Designing a minibinder for the soybean Bowman-Birk inhibitor

Our target is the Bowman-Birk type proteinase inhibitor of soybean (Glycine max), a small, disulfide-rich protein. The site we are looking at spans several strands and loops, with a hydrophobic patch bordered by small and polar side chains.

Here is the target: DDESSKPCCDQCACTKSNPPQCRCSDMRLNSCHSACKSCICALSYPAQCFCVDITDFCYEPCKPSEDDKEN

And here is the starting binder, 87 residues long: NNKLKSEKKRKEMIRMIEELLRIVYKDKKKVKRKFKELVKFAEKNASEKAKETISKFIDLISFFIKQVFSPSIIYKILKVFKDYVEN

Predicted starting complex, target first:
């Protein structure tokens, strides 16, 4: 039932290469987002996890943007 | 805890991570040198069951040291890596 882990990334960083190599450095508790193929976690309680996937894009931000607020 | 081949090796890796944590905001060149030492140490001393996970932590840290140097991100990942090795 806990499928709220939608793919998103607040701290995405990319190389300047073509294509870019991008990684998300967000730390998530207990699991990585649902599209993550390679997830590593420290065995704390709760677990501290990083998605170590390399992509050529950044997922949308997890946090709502203040600039997108309605007027 | 069998992340490294011995308790002595585990404690040594923890000391190496702690040194990196102390210098990450201070000296980019020293971070790169000390990280290379950590990588070699991990290649020699990681246990069979932990070596894949250790390698993934190292690859992630290497990215932020080499490609997009960010002390705050490197620090965050190192803290979690240290916790992984400790527990």

Everything that follows, structures and outcomes alike, is computed from a model: plausible, but never checked by experiment.

The binder meets the target with helices 3 and 4. Its F57, L60, I77, V80 and Y84 cover the patch formed by target I40, A42, F50 and V52, while its F63 and F64 sit around target A13. Each trial makes one or two swaps in the best binder so far, which we call the template.

Trial 1. We swap Q to N at position 67 and V to W at position 80, and computed binding drops sharply. In the template, Q67 on helix 3 rests against target T15, and V80 on helix 4 against target Q48 and F50. The variant cannot be placed reliably, so we have no new contacts to inspect. Tryptophan may be too bulky for valine's space, though the shorter asparagine could share the blame.

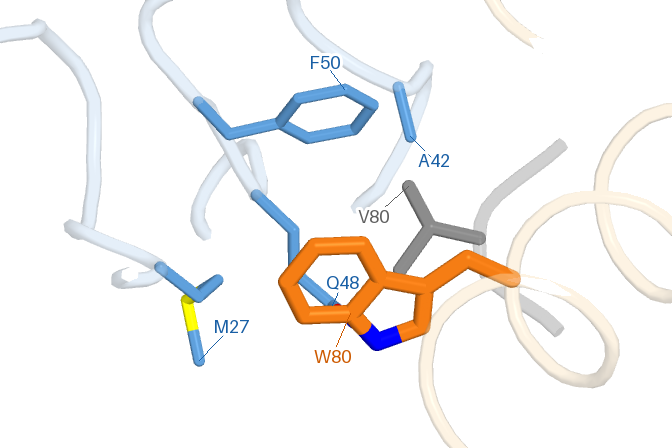
V to W at binder position 80 near target M27, A42, Q48 and F50, with the old side chain gray, the new one orange and target residues blue. The close-ups each come from a single predicted structure, whose polar contacts are dashed; the description keeps to bonds found in a majority of the models.

Trial 2. With T to E at position 53 and I to L at position 73, the binder is predicted to bind more weakly. Its T53, on helix 3, has no lasting contact to begin with, whereas I73, on helix 4, leans on target S25. The new pose is uncertain, so we cannot tell whether the added charge or the altered branching is responsible.

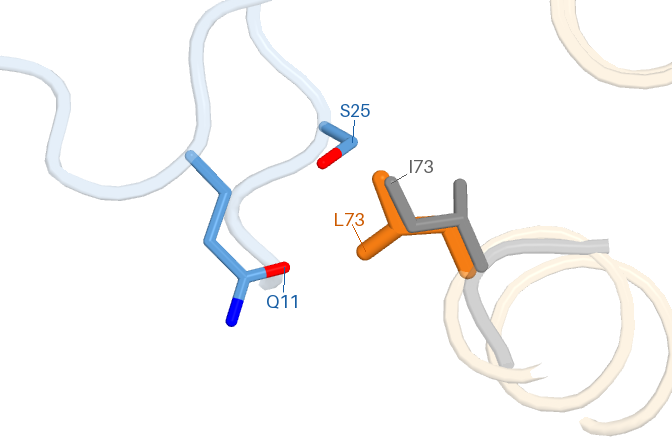
I to L at binder position 73, beside target Q11 and S25.

Trial 3. Next come F to L at position 57 and Y to W at position 84. Computed binding goes down steeply. Both original rings lie on target strands, F57 against target I40 and Y84 against target A42. Shrinking one side chain and enlarging the other may spoil that fit, but there is no dependable pose to confirm it. The starting design remains our template.

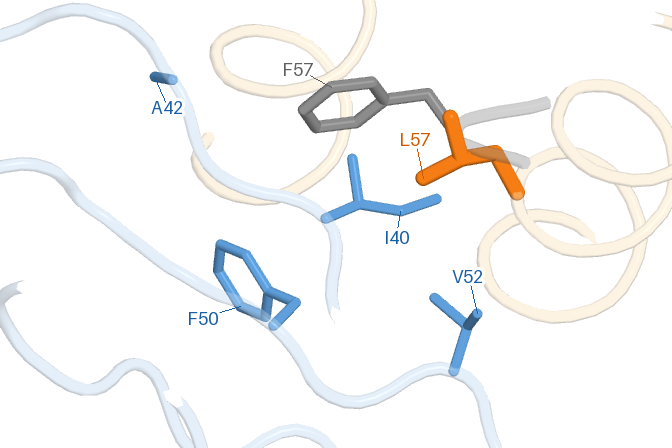
F to L at binder position 57, with target I40, A42, F50 and V52.

Trial 4. Now we swap D to L at position 83, and the design is predicted to bind far more tightly. Either side chain on this part of helix 4 only grazes target A42, S44 and Q48, so contacts alone do not explain the gain. Plausibly, leucine suits the rim of a hydrophobic patch because it avoids the cost of partly stripping water from a charge. This becomes the template.

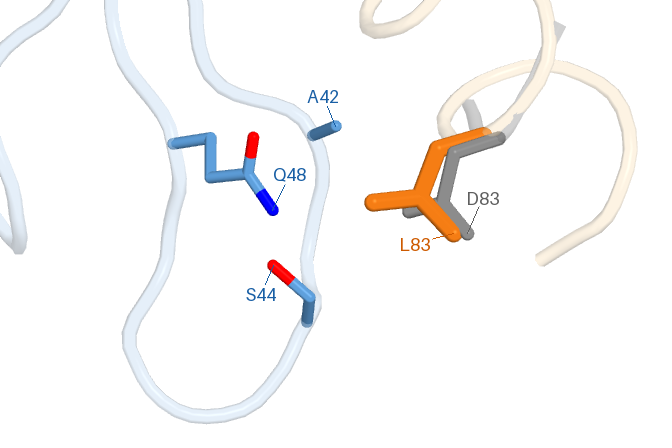
D to L at binder position 83, near target A42, S44 and Q48.

Trial 5. Swapping D to W at position 59 and L to E at position 60 sends computed binding far down. On the template's helix 3, D59 just brushes target R23, while L60 nestles against target F50 and V52. The variant finds no trustworthy placement. A charge forced against that oily surface is the likely trouble, although the tryptophan may contribute.

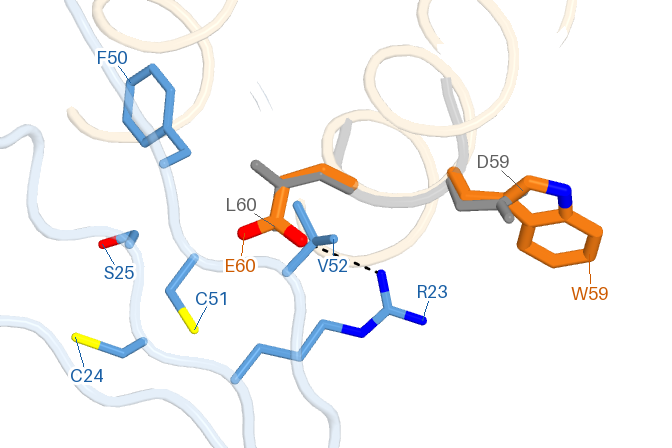
D to W at binder position 59 and L to E at position 60, with target R23, F50 and V52 among the residues drawn.

Trial 6. We try F to W at position 57 with S to M at position 70, and computed binding goes up. Where phenylalanine meets target I40, the larger tryptophan also reaches target C41 and F50. In the binder's loop, M70 lightly touches target A13, where serine has no steady partner. Elsewhere, binder F63 gains target Q21, and binder T53 eases off target I40. Broader hydrophobic coverage is an appealing explanation, but the swaps arrive together, and both enter the template.

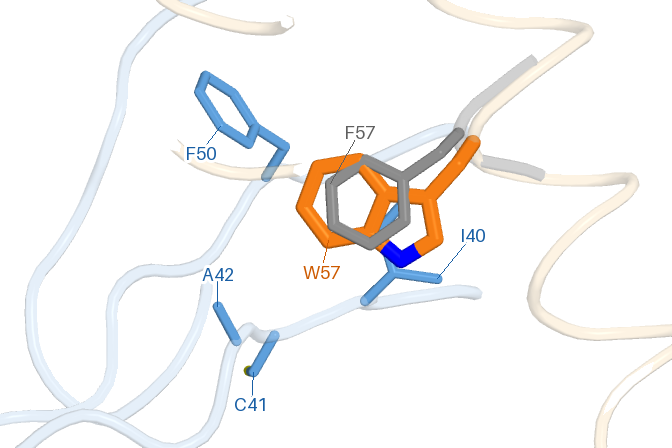
F to W at binder position 57, with target I40, C41, A42 and F50.

Trial 7. T to I at position 53 leaves computed binding about level. The threonine only skims target I40, and isoleucine makes no stable contact, so the extra hydrophobic surface seems to go unused. Binder V68 settles against target A13, without evident benefit. We keep the threonine.

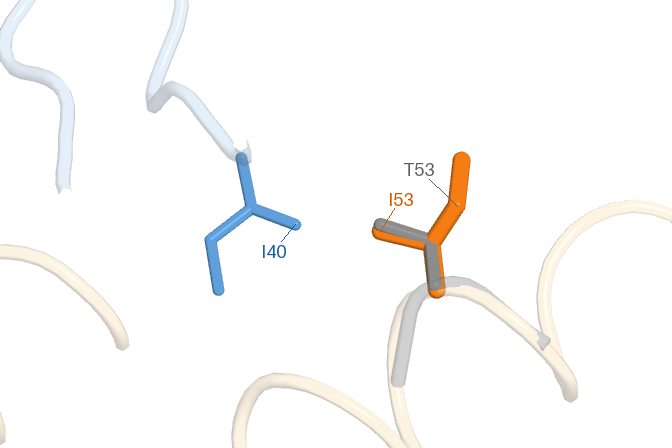
T to I at binder position 53, near target I40.

Trial 8. Take M to S at position 70 and L to D at position 83: this design is predicted to bind more weakly. Serine gives up the light touch on target A13, while aspartate, like leucine, grazes target A42 and Q48. Binder V68 gains target A13, and binder F63 loses target Q21. Given trial 4, we might suspect the restored charge. The template stands.

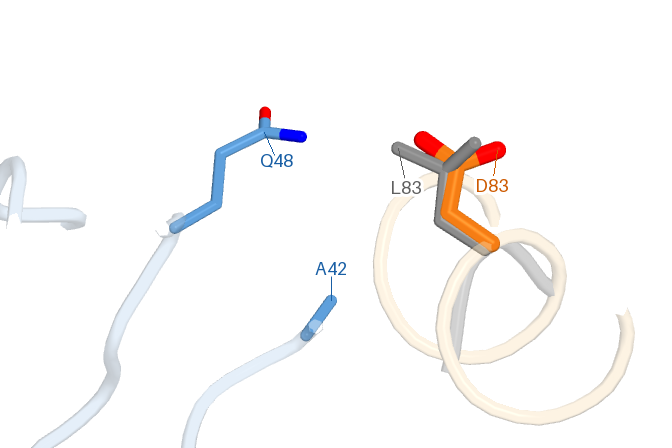
L to D at binder position 83, beside target A42 and Q48.

Trial 9. After Q to D at position 67, predicted binding is essentially unchanged. Both side chains lie against target T15, which suggests that this polar edge accepts a shorter, charged partner. The swap is not carried forward.

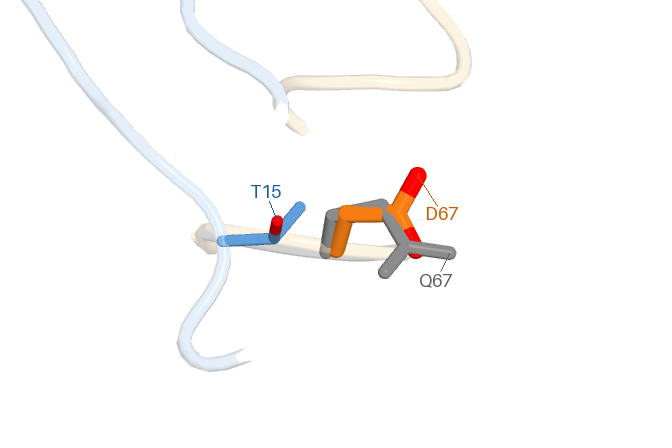
Q to D at binder position 67, with target T15.

Trial 10. Here the swaps are Y to F at position 25 and E to K at position 37, and computed binding holds steady. These positions, on binder helices 1 and 2, make no regular target contact before or after. Binder K76 loses a hydrogen bond to target Q11, at no apparent net cost. Neither swap is kept.

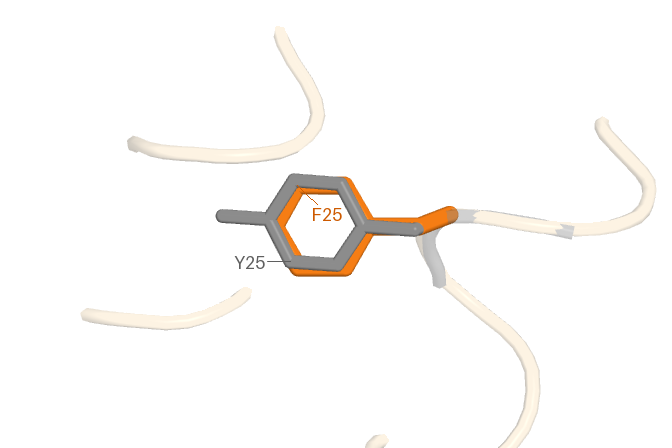
Y to F at binder position 25, with no target residue close enough to draw.

Trial 11. We make L to D at position 83 alone, and computed binding goes down. Leucine only brushes target A42 and Q48, whereas aspartate now hydrogen-bonds to that glutamine. Again binder V68 gains target A13 and binder F63 loses target Q21. Notice that a new hydrogen bond need not help: here it may fail to repay the cost of partly burying a charge. Leucine stays.

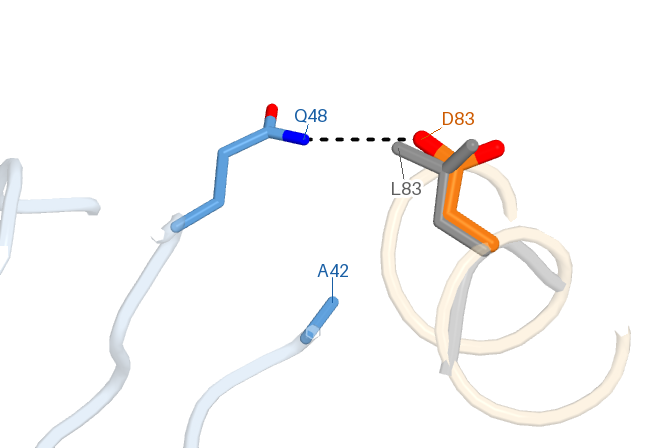
L to D at binder position 83, shown with target A42 and Q48.

Trial 12. Pairing D to S at position 59 with Q to D at position 67 makes little difference to predicted binding. Serine turns a glancing contact with target R23 into a hydrogen bond, while binder position 67 loosens from target T15. The effects may cancel, or both may be small. The template is unchanged.

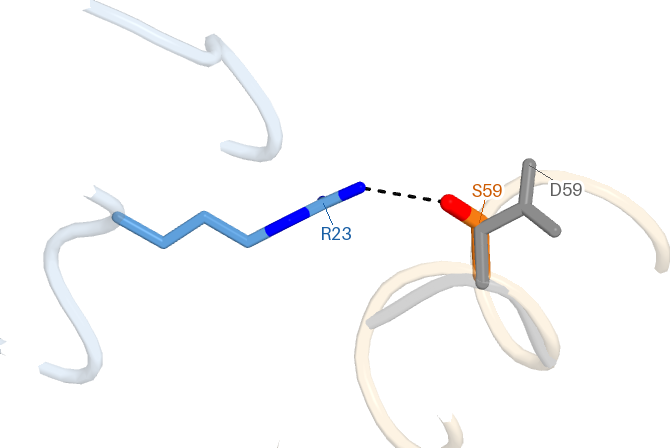
D to S at binder position 59, beside target R23.

Trial 13. With D to S at position 59 and I to T at position 73, the design is predicted to bind slightly more tightly. Serine again hydrogen-bonds to target R23, and threonine only skims target S25, where isoleucine presses against it. A smaller, polar residue may suit that polar neighbor, but neither swap is tested alone. Both join the template.

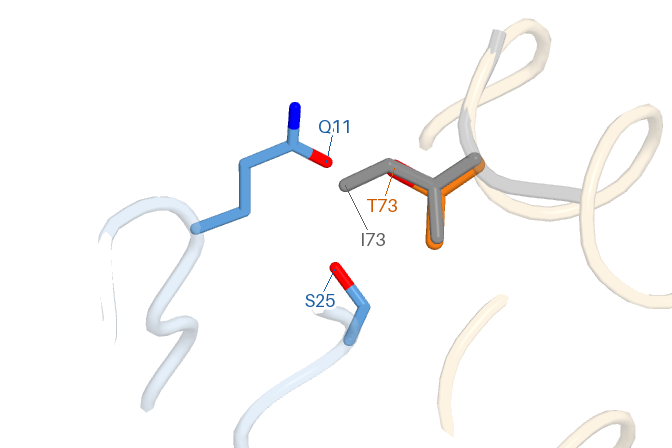
I to T at binder position 73, near target Q11 and S25.

Trial 14. We swap S to E at position 59 and V to Q at position 68, and computed binding hardly moves. Glutamate loses serine's hydrogen bond and merely grazes target R23, despite their opposite charges. In the binder's loop, glutamine keeps valine's faint contacts with target A13 and C14, but not T15. Binder F63 trades target Q21 for C14, binder F64 gains target R23, and binder K56 loses target V52. These shifts may balance out, and we keep neither swap.

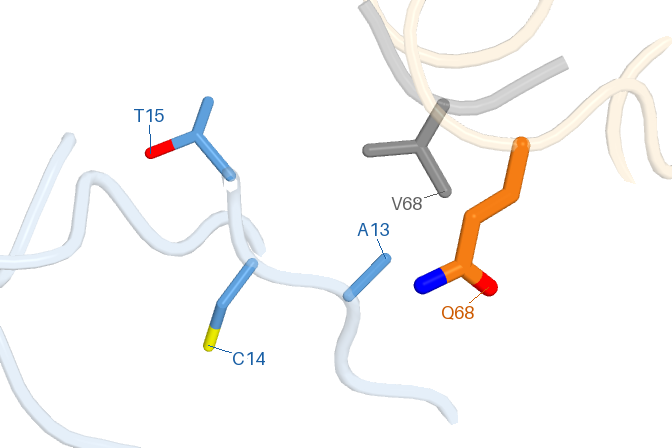
V to Q at binder position 68, with target A13, C14 and T15.

The best design overall comes from trial 13. It carries W57, S59, M70, T73 and L83, and is predicted to bind far more tightly than the start, with a confidently modelled interface.

Here is its sequence: NNKLKSEKKRKEMIRMIEELLRIVYKDKKKVKRKFKELVKFAEKNASEKAKETISKWISLISFFIKQVFMPSTIYKILKVFKLYVEN

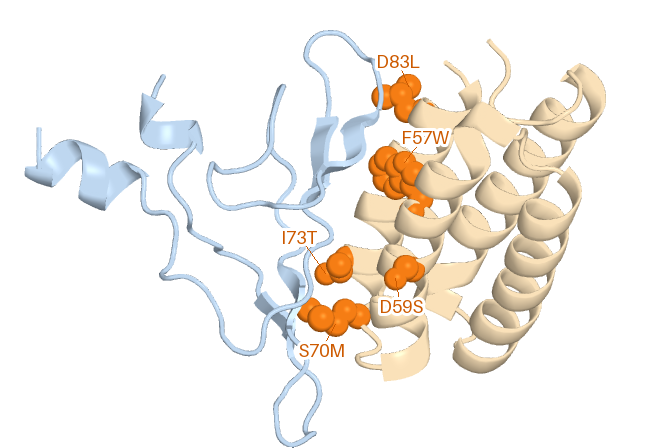
The whole final complex, with the target pale blue, the binder pale orange and side chains that differ from the start as orange spheres.

So what does this target want? The predictions favor a hydrophobic face on helices 3 and 4, with binder W57, L60, I77 and V80 gathered around target F50, and binder Y84 on target A42. The binder's aromatic F63 and F64 cover the area around target A13. At the rim, polar binder residues supply hydrogen bonds: K56 to target S38, S59 to target R23, K76 to target Q11 and the S25 backbone, and N87 to the backbone of target L43.

The clearest single preference is for leucine over aspartate at binder position 83. With less certainty, because those swaps come in pairs, the predictions also argue against a charge at 60, a smaller side chain at 57, and extra bulk at 80 or 84.